User: The target is a cyanobacterial tetratricopeptide repeat protein: MSQQLPSITLQTSTAQMALSLLESGNYHQALQVFQQVADRDRTLDDSVNQAVCLLHLDQPEAALEICNQTLELSAAHPQAWLFKGVALYRLGQYDEAYACYAQAAAIADQQTPHPTQRPWARCWQALKTVTKRFSA

The starting minibinder is: SAAEKLLREAVEELAEPVKRKLKKGEIDSEKAEEILSKPLEASGAYLSDGGSEEEIEKLIKFLAKQ

Co-folded model of the target and the binder:
């Protein structure tokens, strides 16, 4: 038997199953599977994906807790800052949410040397179209 | 991806009150940029890294639409 087929089948992890459910939009099922991932097998990305799941389920308090735990282990994890901002905004903690977005942006700037190629410039130009239509 | 969809929705939530204030003249474009630049930059960096043009196009349409 070839090593490819059994290894690929056996390497489908609980976390990979949870991610597949999340990407299918099965948020309740994905959350249940994320909660079964053993701590020793759990990556920071698994925790961030669980926070995404919780935010889709409108559970920002639980998502915030996971993001904070992730940042205790890696303060430079940009997605954890980003989703912490989403959670805080949904909780009505706007000043803290904006601080988290600023931190995520600062980390992204340090990791991406070409910011003018980012889609944010396109998004900003779209918003300026609204300003032009109503300021005249 | 589910993360990209969430970020698009989150930016739309942030942008909606800013769009209303711009239409009413309560803030100018400089103030709107001050409010939204970091959330847009952070979200755009992630969306660009994920390569999801679909979610980026949806966000662009929302931001331009009135």
């Amino acid at each position: 038997m070839s090593q490819q087929l059994p290894s690929i089948t056996l390497q489908t992890s609980t976390a990979q199953m949870a991610l597949s459910l999340l990407e299918s939009g099965n948020y309740h099922q994905a959350l249940q599977v994320f909660q079964q991932v053993a701590d020793r097998d759990r990556t920071l990305d698994d925790s961030v994906n669980q926070a995404v799941c919780l935010l889709h389920l409108d559970q920002p308090e639980a998502a915030l807790e996971i993001c904070n735990q992730t940042l205790e282990l890696s303060a430079a994890h940009p997605q954890a800052w980003l989703f912490k901002g989403v959670a805080l905004y949904r909780l009505g903690q706007y000043d803290e949410a904006y601080a988290c977005y600023a931190q995520a942006a600062a980390i992204a700037d340090q990791q991406t040397p070409h910011p003018t190629q980012r889609p944010w410039a396109r998004c900003w130009q779209a918003l300026k179209t609204v300003t032009k239509r109503f300021s005249a | 991806s589910a993360a990209e969809k969430l970020l698009r929705e989150a930016v739309e939530e942030l942008a909606e009150p800013v769009k209303r204030k711009l239409k009413k003249g309560e803030i100018d474009s400089e103030k709107a940029e001050e409010i939204l630049s970091k959330p847009l930059e952070a979200s755009g960096a992630y969306l660009s890294d994920g390569g999801s043009e679909e979610e980026i196009e949806k966000l662009i349409k929302f931001l331009a639409k009135q």

Where do they meet?

Advisor: Binder helix 1 lies along target V52, H56, F83 and Y89, helix 2 crosses target Y98 to A105, and helix 3 meets target P119 to A126. Nothing here has been made or tested; all structures and binding effects are predictions.

User: Call the best design so far the reference. Substituted residues are the binder's, their contacts the target's. S1 grazes E23, E33 touches W124, E53 salt-bridges R122, and I60 meets R122 and C123. What would S1→N, E33→L, E53→Q and I60→Y do?

Advisor: Predicted binding would weaken greatly. L33 shifts to L127, K128 and T131, Y60 spreads from C123 to V130, and Q53 loses the salt bridge. That loss may contribute, but no substitution is isolated.

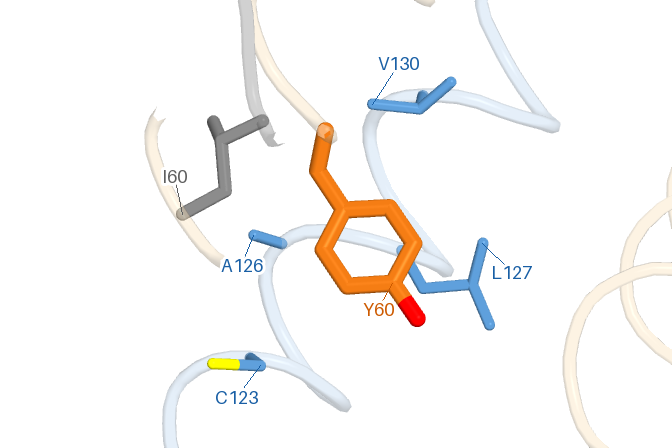
I60→Y near target C123, A126, L127 and V130, with the old binder laid onto the new pose (old side chain gray, new orange, target blue). Throughout, dashed lines are the polar contacts of just the one model drawn; the text follows the consensus of the predictions, so the two can differ.

User: S37, in helix 2, has no lasting contact. Is S37→D favourable?

Advisor: It is predicted to be neutral, so the reference stays. D37 reaches W124, to no apparent benefit.

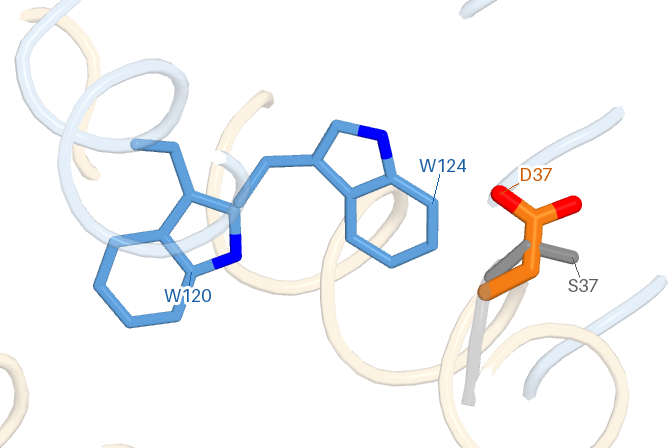
S37→D beside target W120 and W124.

User: L7 touches L82 and F83, E13 salt-bridges R90, L40 grazes W124, and A42 meets A104 and A105. Would a design with L7→Y, E13→D, L40→P and A42→S bind better or worse?

Advisor: Worse than the reference, by prediction. The pose changes: Y7 hydrogen-bonds Q79, D13 leaves R90, and positions 40 and 42 lack steady contacts. Proline may also distort helix 2.

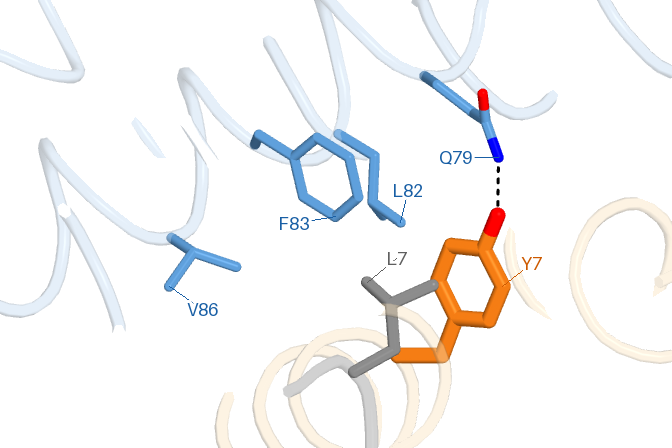
L7→Y among target Q79, L82, F83 and V86.

User: L14 lies against Y89, Y98 and Y101, K23 grazes F134, E33 touches W124, and E41 meets A105. Do L14→N, K23→L, E33→D and E41→K weaken or strengthen binding?

Advisor: They weaken predicted binding sharply. N14 hydrogen-bonds Y101 and D33 hydrogen-bonds T131, but a small amide may be a poor replacement for leucine among aromatic rings.

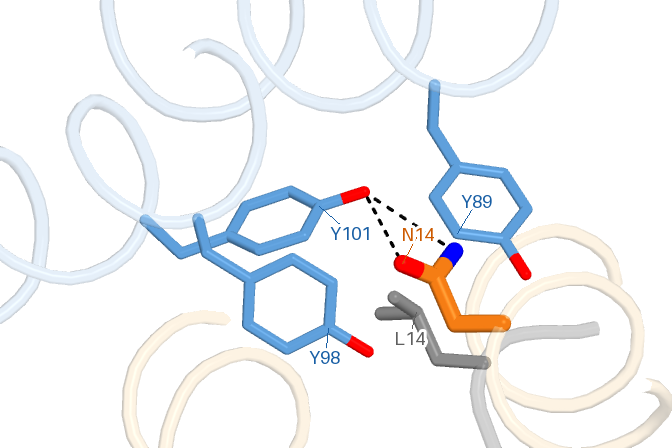
L14→N among target Y89, Y98 and Y101.

User: E9 brushes H56 and R90, and K38 rests on A102. Do E9→Y and K38→Y hurt or help?

Advisor: They are predicted to hurt badly. No reliable pose emerges, so contacts cannot explain why.

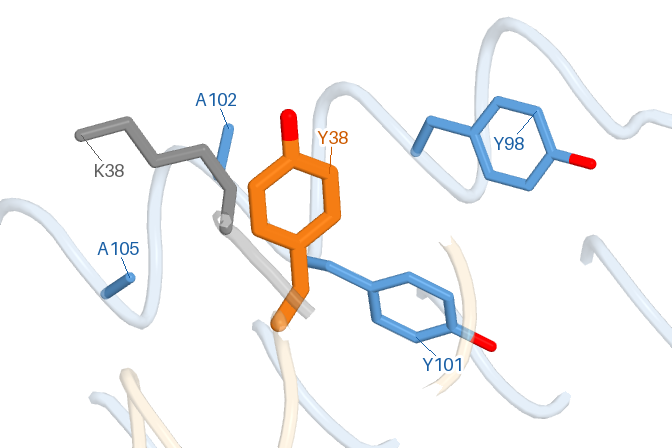
K38→Y near target Y98, Y101, A102 and A105.

User: In helix 1, A10 touches V86, and L22 meets L127 and T131. Suppose A10→Y and L22→V were introduced?

Advisor: Binding is expected to weaken. Y10 adds Y89 and a hydrogen bond to Y101, but V22 falls away from the target, binder L14 loses Y101, and binder A42 leaves A104 and A105. The large ring may displace neighbouring contacts, or valine may be too short.

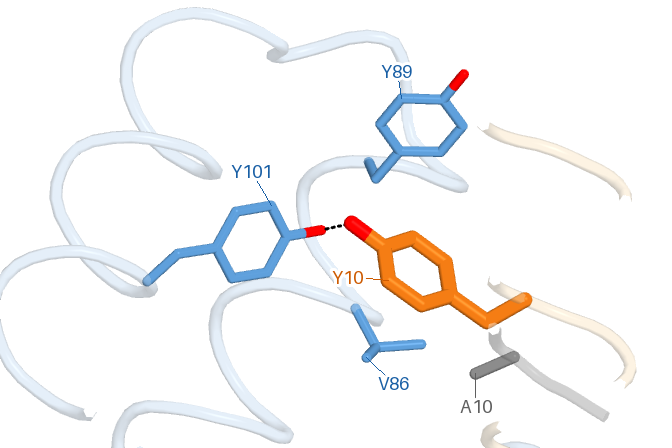
A10→Y beside target V86, Y89 and Y101.

User: L6 nestles among V52, L55, H56 and F83, E13 pairs with R90, Y46 touches Q79 and L82, and L63 meets C123. Are L6→S, E13→M, Y46→L and L63→I favourable?

Advisor: No, the prediction is strongly unfavourable, and the binder's placement becomes uncertain. Taking leucine from a hydrophobic patch is one possible cause.

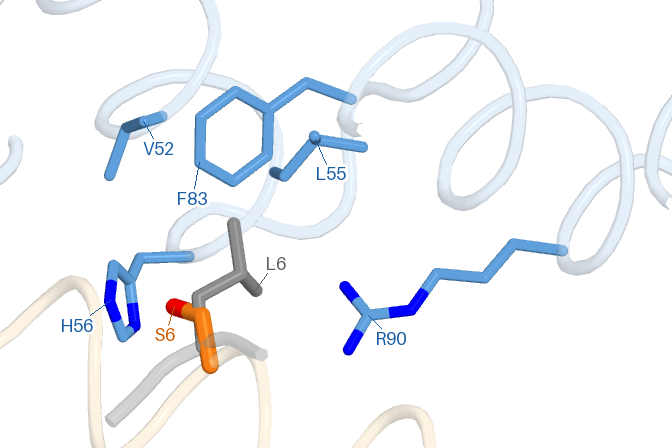
L6→S, laid onto the earlier pose, near target V52, L55, H56, F83 and R90.

User: A2 touches target L22, with backbone hydrogen bonds to E23 and H56, and L14 sits among the tyrosines. Would A2→V with L14→Q bind better or worse?

Advisor: Far worse, as modelled. V2 adds Y27, and Q14 hydrogen-bonds Y98 and Y101. A polar residue at 14 is again suspect, though it does not change alone.

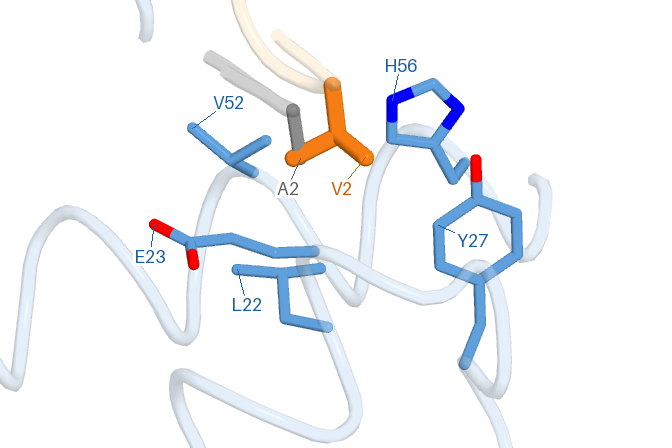
A2→V near target L22, E23, Y27, V52 and H56.

User: E9 only skims H56 and R90. Does E9→K weaken or strengthen binding?

Advisor: It weakens predicted binding. K9 finds no lasting partner, and binder K5 loses H56. A positive charge near R90 is plausibly less welcome than a negative one.

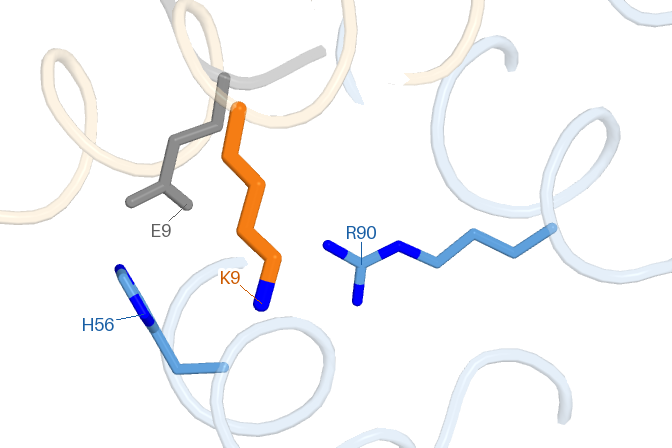
E9→K near target H56 and R90.

User: S52, in helix 3, makes no regular contact. Does S52→M hurt or help?

Advisor: It is predicted to help, and this design becomes the reference. M52 lies against W120, suggesting that a long nonpolar side chain reaches a ring that serine cannot. Binder S29 and E33 also gain hydrogen bonds to T131 and W124.

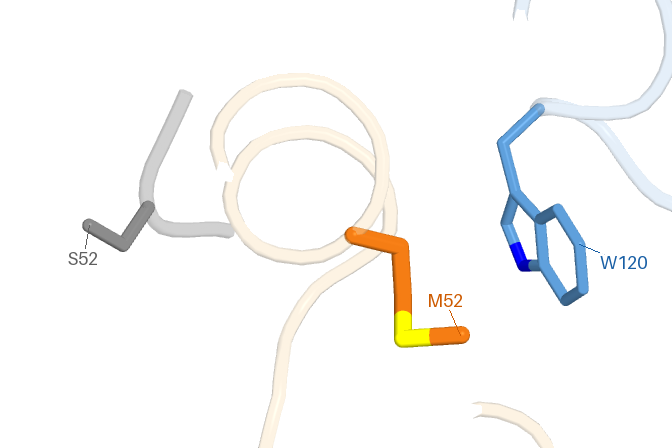
S52→M beside target W120, with the old binder laid onto the new pose.

User: In helix 2, P39 touches Y101, and G44 has no steady partner. What would P39→F and G44→K do?

Advisor: Binding is expected to improve, and both are carried forward. F39 spans L82 and Y101, while K44 meets W120. Replacing proline and glycine may also steady the helix, but their separate contributions are unknown.

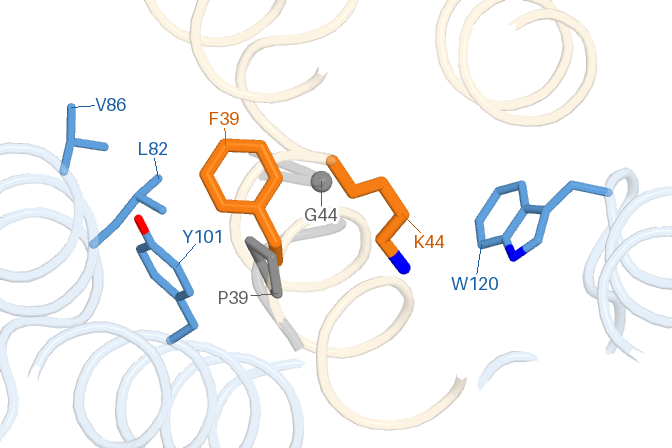
P39→F and G44→K with target L82, V86, Y101 and W120.

User: L6 occupies its hydrophobic patch, E13 pairs with R90, L22 now meets T131 and F134, and K38 touches Y101, A102 and A105. Are L6→H, E13→Q, L22→A and K38→H favourable?

Advisor: No, they are predicted to be very unfavourable. H6 loses V52 and F83, Q13 loses the salt bridge, and A22 loses T131, while H38 keeps the same partners. Poorer packing at 6 may be part of the cause.

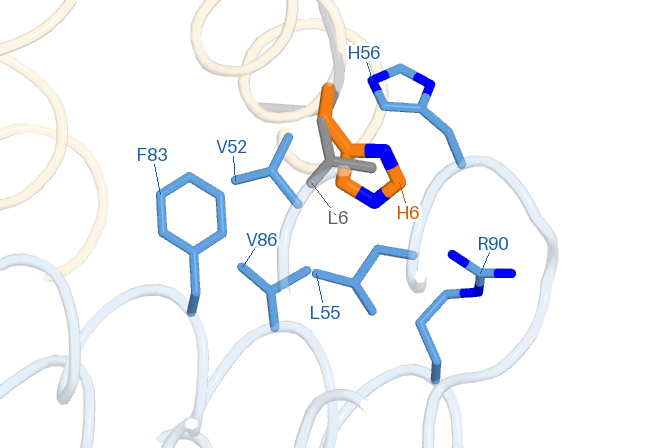
L6→H among target V52, L55, H56 and F83.

User: S37 now touches W124. Would S37→M bind better or worse?

Advisor: Neither; the prediction is about the same, and the reference stays. M37 still meets only W124, while binder E41 loses a salt bridge to R118 and binder K44 leaves W120.

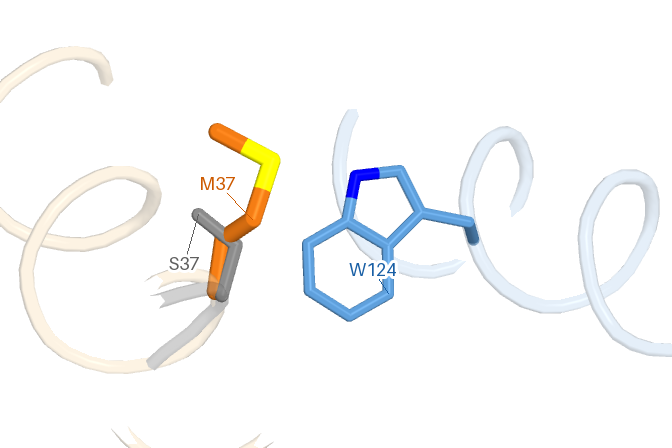
S37→M beside target W124.

User: A2 sits by target L22, E23 and H56, S29 touches T131 and K132, A42 meets A104 and A105, and L59 grazes L127. Do A2→N, S29→A, A42→L and L59→M weaken or strengthen binding?

Advisor: They greatly weaken modelled binding, leaving no dependable pose. Larger side chains might crowd the two alanine sites, but there are no contacts to confirm it.

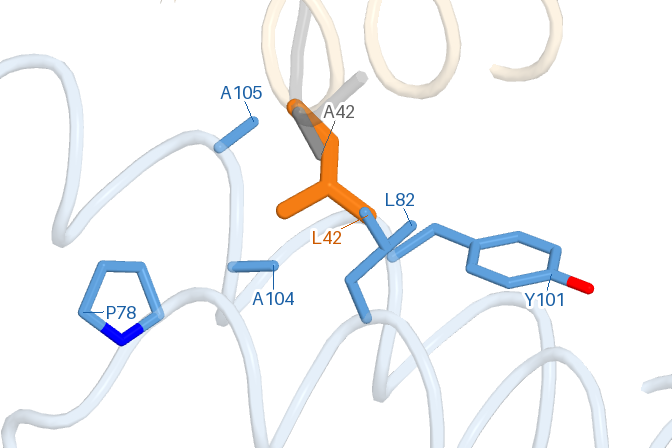
A42→L, laid onto the earlier pose, near target L82, Y101, A104 and A105.

User: L14 and P17 both touch Y89, V18 has no regular partner, and S29 meets T131 and K132. Do L14→I, P17→R, V18→L and S29→P hurt or help?

Advisor: They help, by prediction, and all four join the reference. I14 touches Y89 and Y101, R17 lies against Y89 and Y94 and hydrogen-bonds Y98, L18 grazes Y98, and P29 meets T131 and S135. Fuller coverage of the tyrosines may outweigh losses such as binder E13's salt bridge to R90.

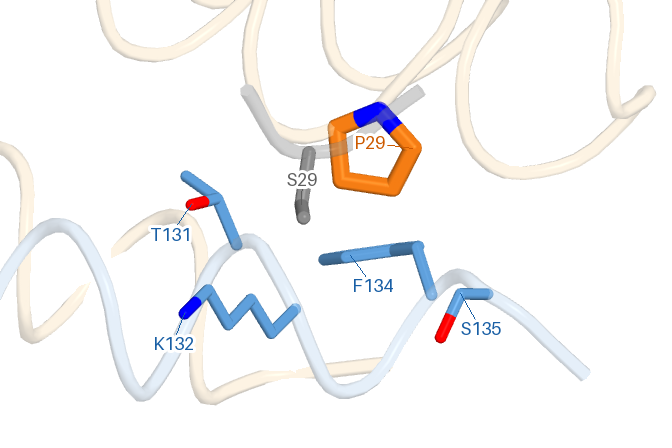
S29→P near target T131, K132, F134 and S135.

User: E33 now lies along L127, K128 and T131, S37 touches W124, Y46 meets Q79, L82 and F83, and E53 brushes P119 and W120. Suppose E33→A, S37→M, Y46→N and E53→D were introduced?

Advisor: Predicted binding would weaken. M37 gains L127 and K128, but A33 hardly reaches the target, D53 has no partner, and N46 trades its packing for a hydrogen bond to Q79. The shorter side chains may give up too much surface.

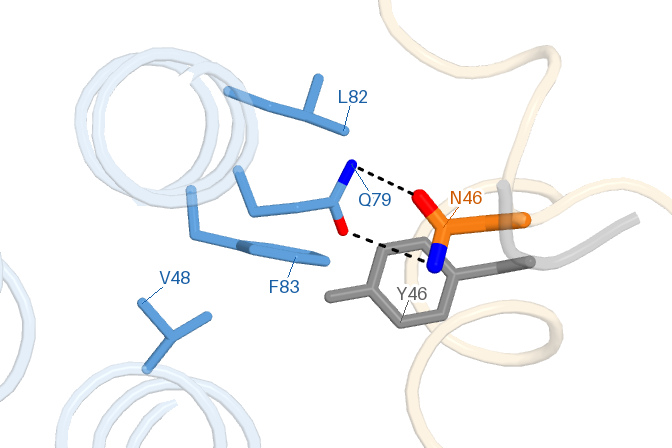
Y46→N near target V48, Q79, L82 and F83.

User: L6 touches V52, L55 and H56, and F39 spans L82 and Y101. Would L6→I and F39→Y, with S37→M and Y46→N again, bind better or worse?

Advisor: About the same, as computed, so the reference stays. I6 keeps L55 and H56, Y39 and M37 keep their partners, and N46 again bonds to Q79. This hints that the previous design suffers at 33 or 53, although compensation here is possible.

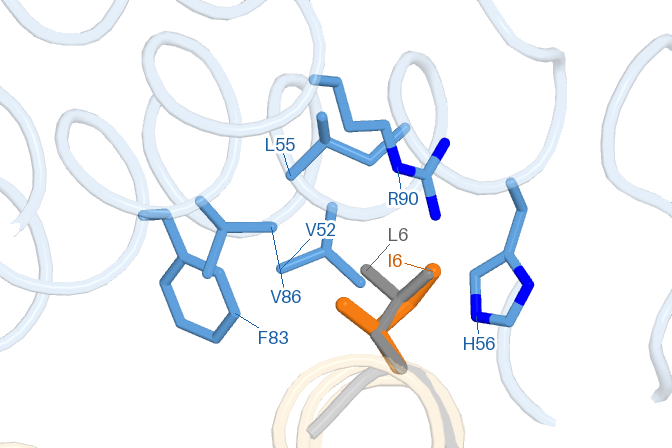
L6→I among target V52, L55, H56 and F83.

User: E13 now has a backbone hydrogen bond to Y89. Does E13→A weaken or strengthen binding?

Advisor: Neither; predicted binding is steady and the reference is unchanged. A13 keeps that bond, and with the salt bridge already gone, the glutamate side chain probably adds little.

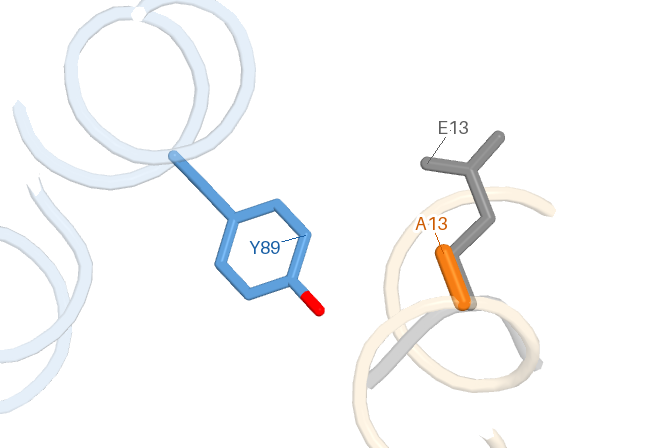
E13→A beside target Y89.

User: E33 rests against L127, K128 and T131. Does E33→K hurt or help?

Advisor: It is predicted to hurt. K33 moves to V130 and F134, and binder K19, L22 and K23 all lose F134. Repulsion from K128 may contribute, but designs with leucine, aspartate or alanine here also fare poorly, alongside other changes, so both length and charge may matter.

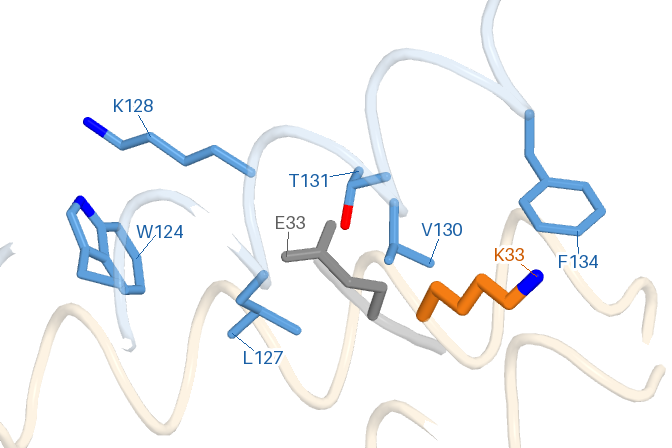
E33→K near target L127, K128, V130, T131 and F134.

User: Which design is best overall?

Advisor: The one carrying L14→I, P17→R, V18→L, S29→P, P39→F, G44→K and S52→M, which is predicted to bind far better than the start: SAAEKLLREAVEEIAERLKRKLKKGEIDPEKAEEILSKFLEASKAYLSDGGMEEEIEKLIKFLAKQ

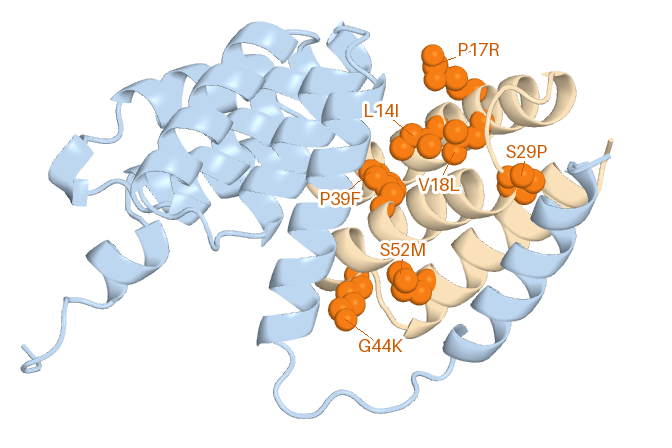
The final complex, with the target pale blue, the binder pale orange and the substituted side chains as orange spheres.

User: What does this target want from a binder?

Advisor: The predictions favour covering its aromatic and hydrophobic surfaces with all three helices. In helix 1, that means aliphatic residues at 6 and 7 against target L55, H56, L82 and F83, and an aliphatic residue at 14 with arginine at 17 among the tyrosines. In helix 2, they favour glutamate at 33 beside target K128, an aromatic ring at 39 between L82 and Y101, and alanine at 42 against A104 and A105. In helix 3, methionine at 52 against target W120 is the one gain traced to a single substitution.

They disfavour lysine at 9 or 33. Less certainly, since these come in combinations, they disfavour polar residues at 6 or 14, larger ones at 2 or 10, and proline in the middle of helix 2. Position 37 appears tolerant, as does 13 in the final design.